# Mutating a minibinder against a plasmid stabilization protein

The target is a bacterial plasmid stabilization protein.

Target sequence: MEITFYPSFIKSFKKKIKNDKSLIIHFQEKLDIFKENPYDTRLKTHKLTGKLKDMYSFSISYDIRIIFSFYEKDKVIFEDVGTHDEVY

Starting binder: EEEEEEEEEEVEKILTKLFILILRSMKRQVEEYGDEMTDKEKKEFVKDIVYVFEVFDDDGLPDKYKQEFKGLDKDPNFKEAAIRVLKEVMKELQ

Folding the sequences together gives this model.
Amino acid sequence: MEITFYPSFIKSFKKKIKNDKSLIIHFQEKLDIFKENPYDTRLKTHKLTGKLKDMYSFSISYDIRIIFSFYEKDKVIFEDVGTHDEVY
Amino acid sequence: EEEEEEEEEEVEKILTKLFILILRSMKRQVEEYGDEMTDKEKKEFVKDIVYVFEVFDDDGLPDKYKQEFKGLDKDPNFKEAAIRVLKEVMKELQ
């Protein structure tokens, strides 16, 4: 699994995750699962609709999700991260 | 407390791993598209690298890289220069 990180993801990571030790640990745990299988049920991955069609999200914690897209089968782009209201 | 100290060490390792992973991703982008980048895209790419340092390094861009990154977008051999600098940074983080 190859991951490209957009500047928008990096900005949101700084604002939402970097200063929260628990979220950083959860992020790493979910990232490890994602690398093995982005559709693992623990991630609660689902396809988005509307203006975010062709994008997906997976759960870092009960209120924090990563928005990502595929540009090839095993190649993804992390586009954003945050709460439901912040990313939709 | 000892449990809190272990958590801080784990968090630092996670952030360093992510920093390297992001830099590796940026190096791949230059390897694939570096010869096709416009002057604007090169400038934005360098700004993005500097921002990544600001996110993951408390002191931002180290002094030893400041001149290399400031002149990088104007280098006639941008692709090779960018790859070299990114490799140096990733090696030093490991």

All structures here are computer models, and all binding effects are predicted from them rather than measured.

## Along the binder's first helix

Problem 1: Could the binder mutations E1N and E10R boost affinity for the target?

Solution: Yes, predicted binding improves. Binder E10 only grazes target I25, whereas R10 rests against it and forms a salt bridge with target E29. Position 1 makes no lasting contact either way, so the new charge pairing is the likelier cause. This candidate becomes the template, which changes only when predicted binding improves.

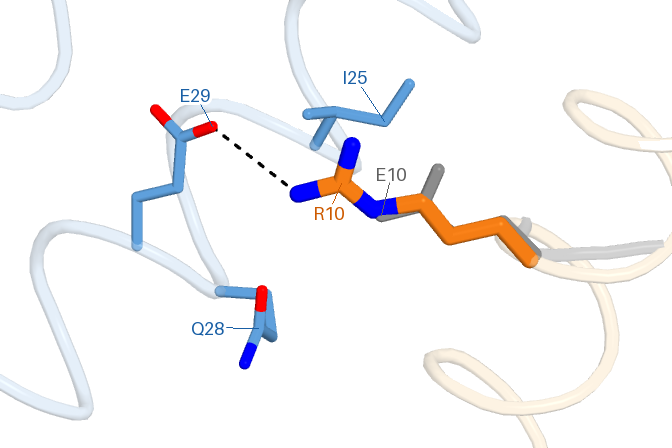
E10R beside target I25, Q28 and E29, with the old side chain gray, the new one orange and target residues blue. Dashes in these pictures mark polar contacts in a single prediction; the text counts only contacts that most of the models share.

Problem 2: Does the Q29T, K87E candidate bind less well than the template?

Solution: No, it is predicted to bind about as well. T29 gives up a faint touch on target T4, and position 87, in the binder's fourth helix, has no steady contact before or after. Neither mutation is kept.

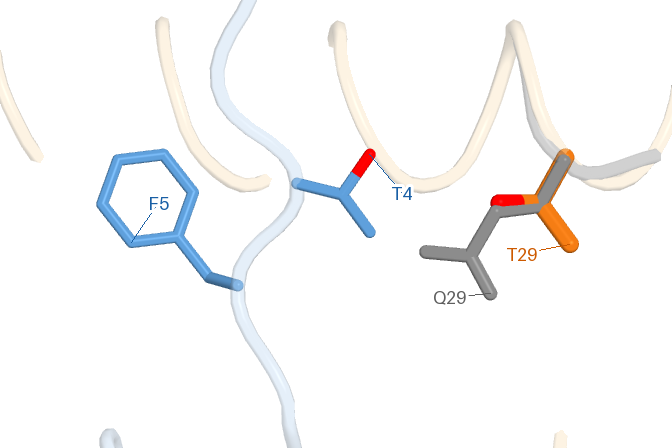
Q29T near target T4 and F5.

## Around target F5, I10 and F13

Problem 3: Is complex formation favored or disfavored by R10V and V55Y?

Solution: Strongly disfavored, the model predicts. Y55, on the binder's second helix, adds contacts with target I10, K11 and K18. However, V10 loses target I25 and the E29 bridge, and binder F56 leaves target F13. These losses may outweigh the gains.

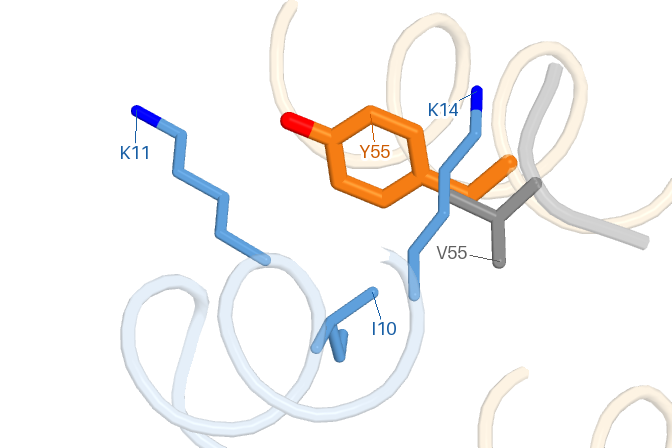
V55Y with target I10, K11 and K14.

Problem 4: Is binding diminished by I22W and R28N?

Solution: Yes, predicted binding falls sharply. W22 adds target F9 and F13 to its neighbors, but its bulk may displace binder L18 from target F5 and binder F56 from F13. The shorter, neutral N28 loses arginine's salt bridge to target E2 and hydrogen bond to the target's I3 backbone.

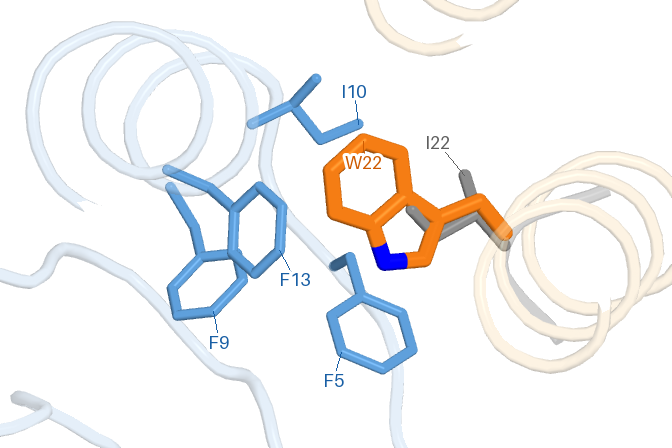
I22W among target F5, F9, I10 and F13.

Problem 5: Where does L15M, R28K, Y51L, F56E belong: stronger binder, weaker binder or no change?

Solution: A much weaker binder, by prediction. M15 keeps leucine's partners and L51 adds target P7. K28 preserves the bridge to target E2 but not the backbone bond, while E56 loses target F13, plausibly because a charge suits that oily ring poorly.

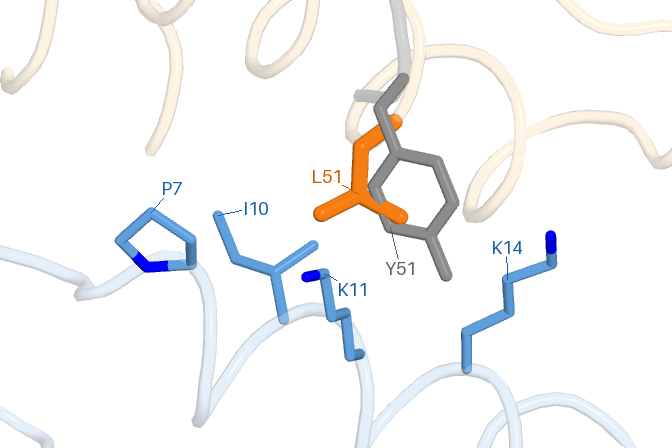
Y51L beside target P7, I10, K11 and K14.

Problem 6: Is the L21V, S25H, Y33R, F56Y candidate a better binder than the template?

Solution: No, it is expected to be far poorer. V21 still meets target F5, and H25 settles against target T4. But R33 loses tyrosine's hydrogen bond to target Y71, Y56 loses target F13, and binder R28 releases the target backbone. Any of these could contribute.

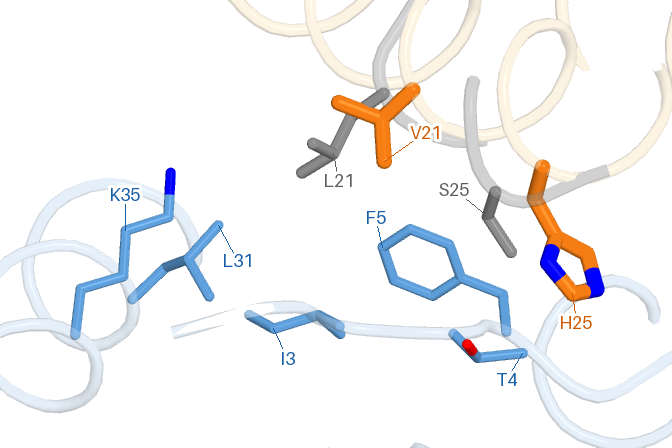
L21V and S25H near target I3, T4 and F5.

Problem 7: Could Y33N and Y51F boost affinity?

Solution: No, predicted binding stays level, and neither is kept. F51 retains target I10 and K11 and adds K14, while N33 loses the bond to target Y71. The effects may both be small, or they may cancel.

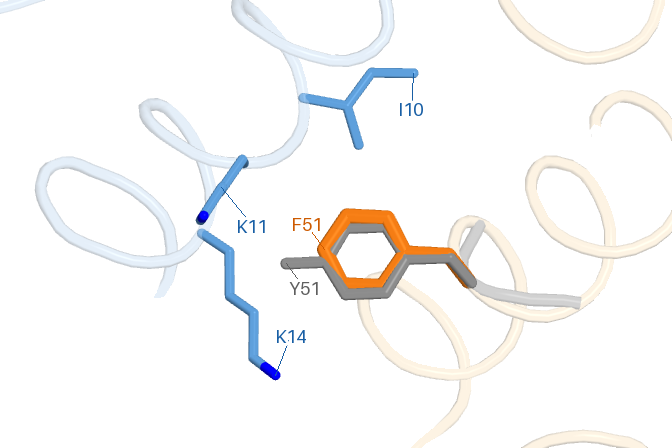
Y51F with target I10, K11 and K14.

## The first helix and the target's hydrophobic face

Problem 8: Does the E7L, S25A candidate bind less well?

Solution: No, computed binding is about the same. Binder position 7 trades target I25 for K21, and A25 lies against target F5, which serine only brushes. Both mutations seem tolerated, but the template stands.

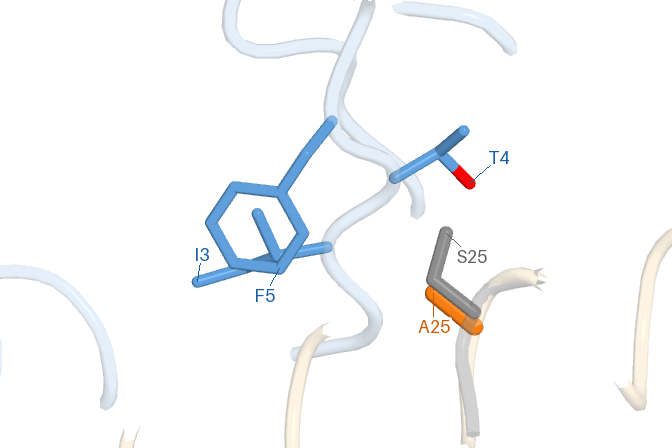
S25A beside target I3, T4 and F5.

Problem 9: Do R10K, V11L, L21I and S25A favor or disfavor the complex?

Solution: They are predicted to disfavor it. L11 and I21 keep their positions' partners, but K10 loses target I25 and E29 despite its positive charge, suggesting that arginine's reach matters. Binder L15 and L18 also slip off target F13 and F5, respectively.

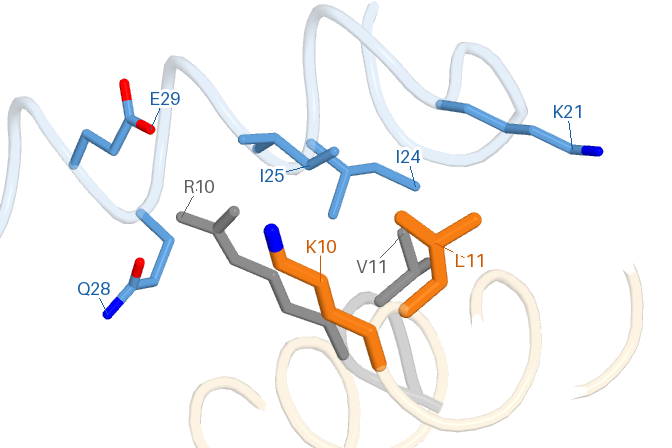
V11L and R10K with target K21, I24, I25 and E29.

Problem 10: Is binding diminished by E7Q, E8M, R10S and L15I?

Solution: Yes, modelled binding drops. Q7 and I15 preserve the existing packing, but M8 gives up a salt bridge with target K21, and S10 loses target I25 and E29. Removing these charge pairs is a plausible cause.

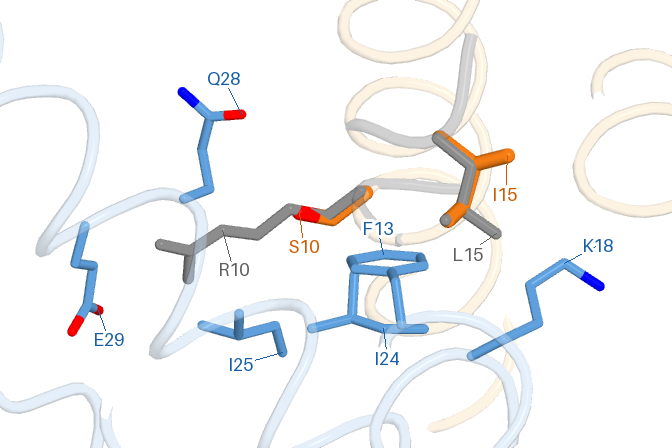
L15I and R10S near target F13, I24, I25 and E29.

Problem 11: Stronger, weaker or unchanged: which describes L18N with L21T?

Solution: Weaker, the model predicts. Binder L18 nestles among target F5, F13 and F27, whereas N18 keeps only F27. T21 still touches F5. Polar side chains probably make poor partners for this aromatic cluster.

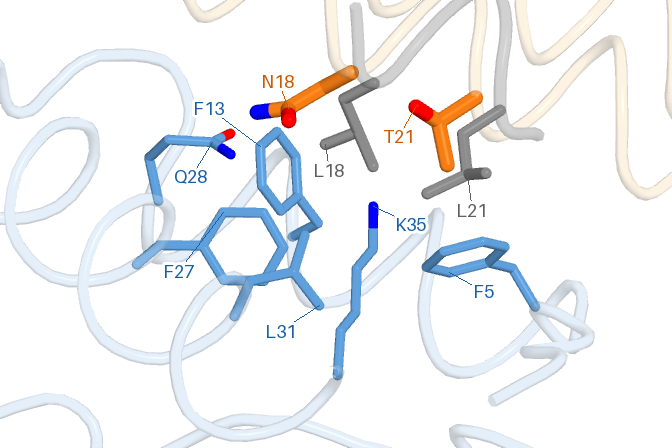
L18N and L21T with target F5, F13 and F27.

Problem 12: Do L18W and Y51E make a better binder than the template?

Solution: No, the prediction is a far poorer one. W18 gains target L31 and a hydrogen bond to Q28, but loses F13. E51 stays on target K11 and loses I10. The new contacts apparently cannot replace the original hydrophobic fit.

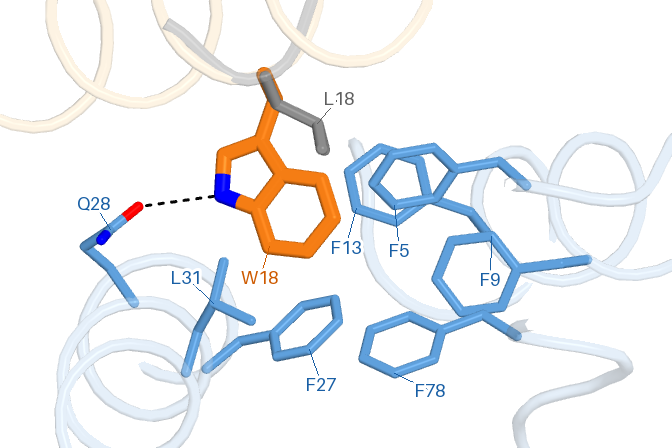
L18W among target F5, F13, F27, Q28 and L31.

## Across both contact helices

Problem 13: Could E8D, V11T, D48Y and F56Y boost affinity?

Solution: No, predicted binding is greatly reduced. D8 keeps the bridge to target K21, and Y48 gains target I10 and a bond to the F5 backbone. Likelier liabilities are T11, which sets a hydroxyl against the oily target I24 and I25, and Y56, which again loses target F13.

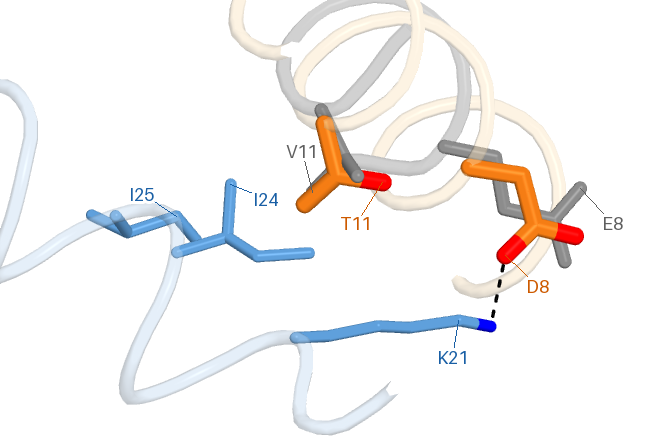
V11T and E8D beside target K21, I24 and I25.

Problem 14: Does the E7I, Y51F, P62L, M90I candidate bind less well?

Solution: No, it is predicted to bind better, and it becomes the template. F51 again adds target K14, and binder D58 gains a salt bridge with target K18. I7 only skims the target, and positions 62 and 90 make no steady contact. Since Y51F brings no gain alongside Y33N, the contacts do not settle which mutation helps.

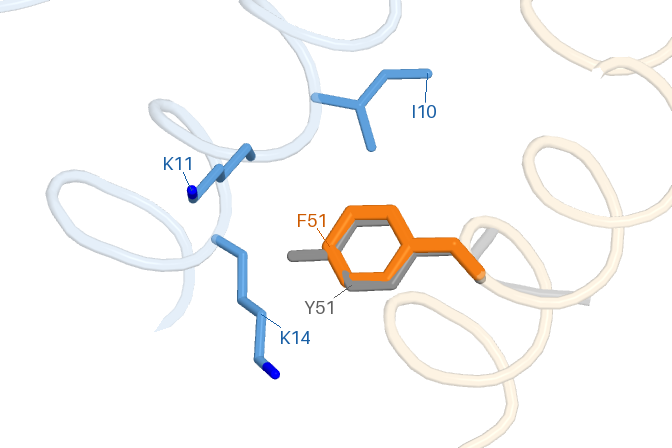
Y51F alongside target I10, K11 and K14.

Problem 15: Is complex formation favored or disfavored by K17F, I22N, R28N and V52A?

Solution: Heavily disfavored in the prediction. The candidate cannot be placed reliably, so its contacts are unknown. In the template, I22 covers target F5 and I10 while R28 holds target E2 and I3, and asparagine probably fills neither role.

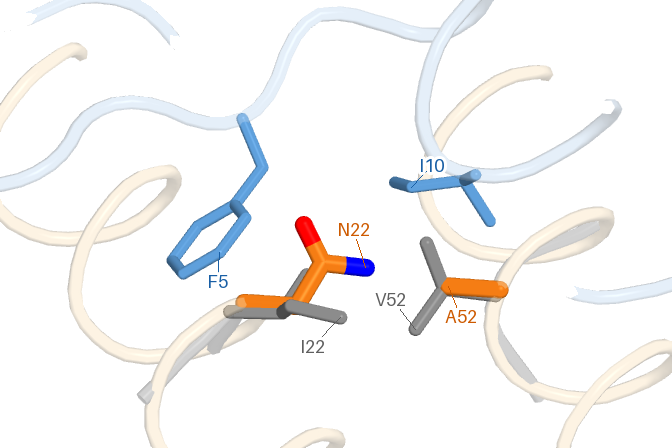
I22N and V52A laid onto the template's pose, near target F5 and I10.

Problem 16: Is binding diminished by L18R, R28M, Y33D and V55I?

Solution: Yes, predicted binding falls steeply, with no trustworthy bound arrangement. Judging from the template, R18 would bury a charge among the target's phenylalanines, and M28 could not form a salt bridge with target E2.

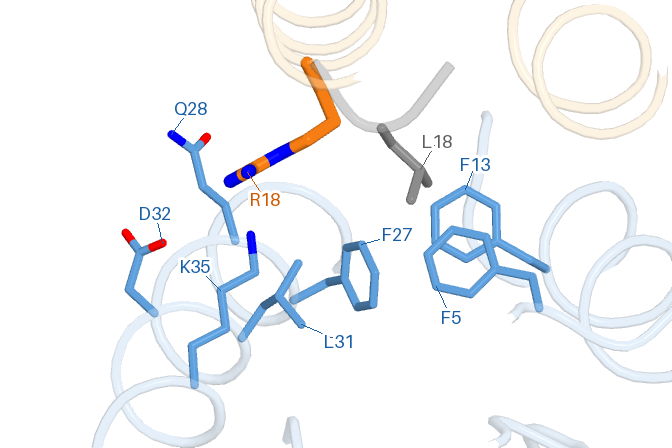
L18R with target F5, F13 and F27.

Problem 17: Do I14V, L21I, S25L and F56V give a stronger binder, a weaker one or no change?

Solution: A much weaker one, by prediction. Its placement is uncertain, so any explanation is tentative. The smaller valines may underfill the spaces where binder I14 meets target I24, I25 and Q28, and binder F56 meets target F13.

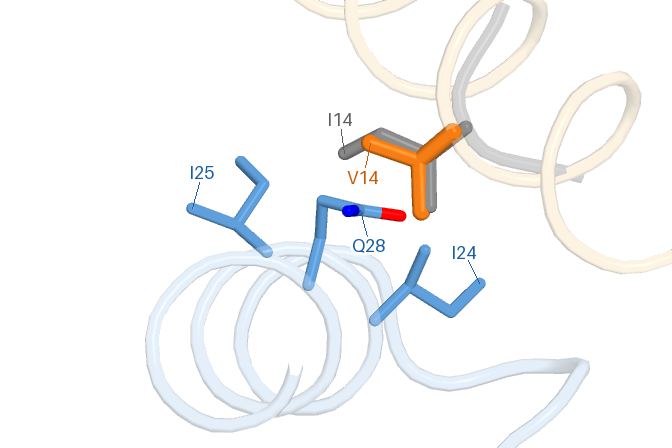
I14V laid onto the template's pose, beside target I24, I25 and Q28.

## What this target wants

The best predicted binder is candidate 14, which carries E1N, E7I, E10R, Y51F, P62L and M90I and has a confidently modelled interface.

Final sequence: NEEEEEIEERVEKILTKLFILILRSMKRQVEEYGDEMTDKEKKEFVKDIVFVFEVFDDDGLLDKYKQEFKGLDKDPNFKEAAIRVLKEVIKELQ

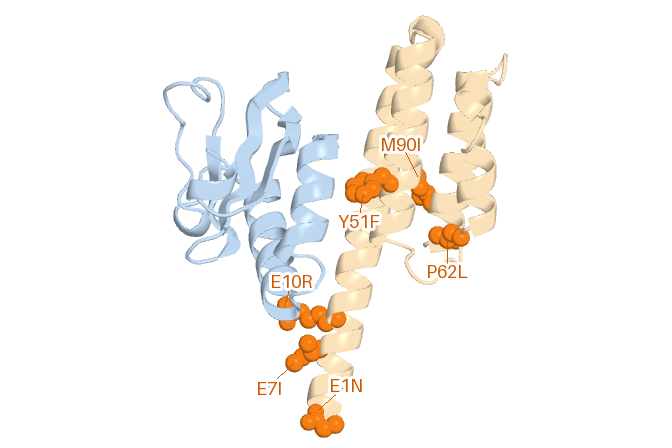
The final complex, with the target pale blue, the binder pale orange and side chains that differ from the start as orange spheres.

Every candidate combines mutations, so preferences at single positions are inferences. The predictions favor a stripe of aliphatic side chains on the binder's first helix: V11, I14 and L15 around target I24, and L18, L21 and I22 around target F5. On the second helix, they favor an aromatic ring at 51 over target I10 and K11, V55 by target K14, and F56 against target F13.

Around this core, they favor complementary charges. Binder R10 and R28 pair with target E29 and E2, and binder E8 and D58 pair with target K21 and K18. Lysine does not reproduce all the contacts of either arginine.

The predictions argue against replacing those arginines or F56, putting polar side chains into the hydrophobic stripe, or introducing tryptophan at binder position 18 or 22, even when the larger ring reaches more of the target.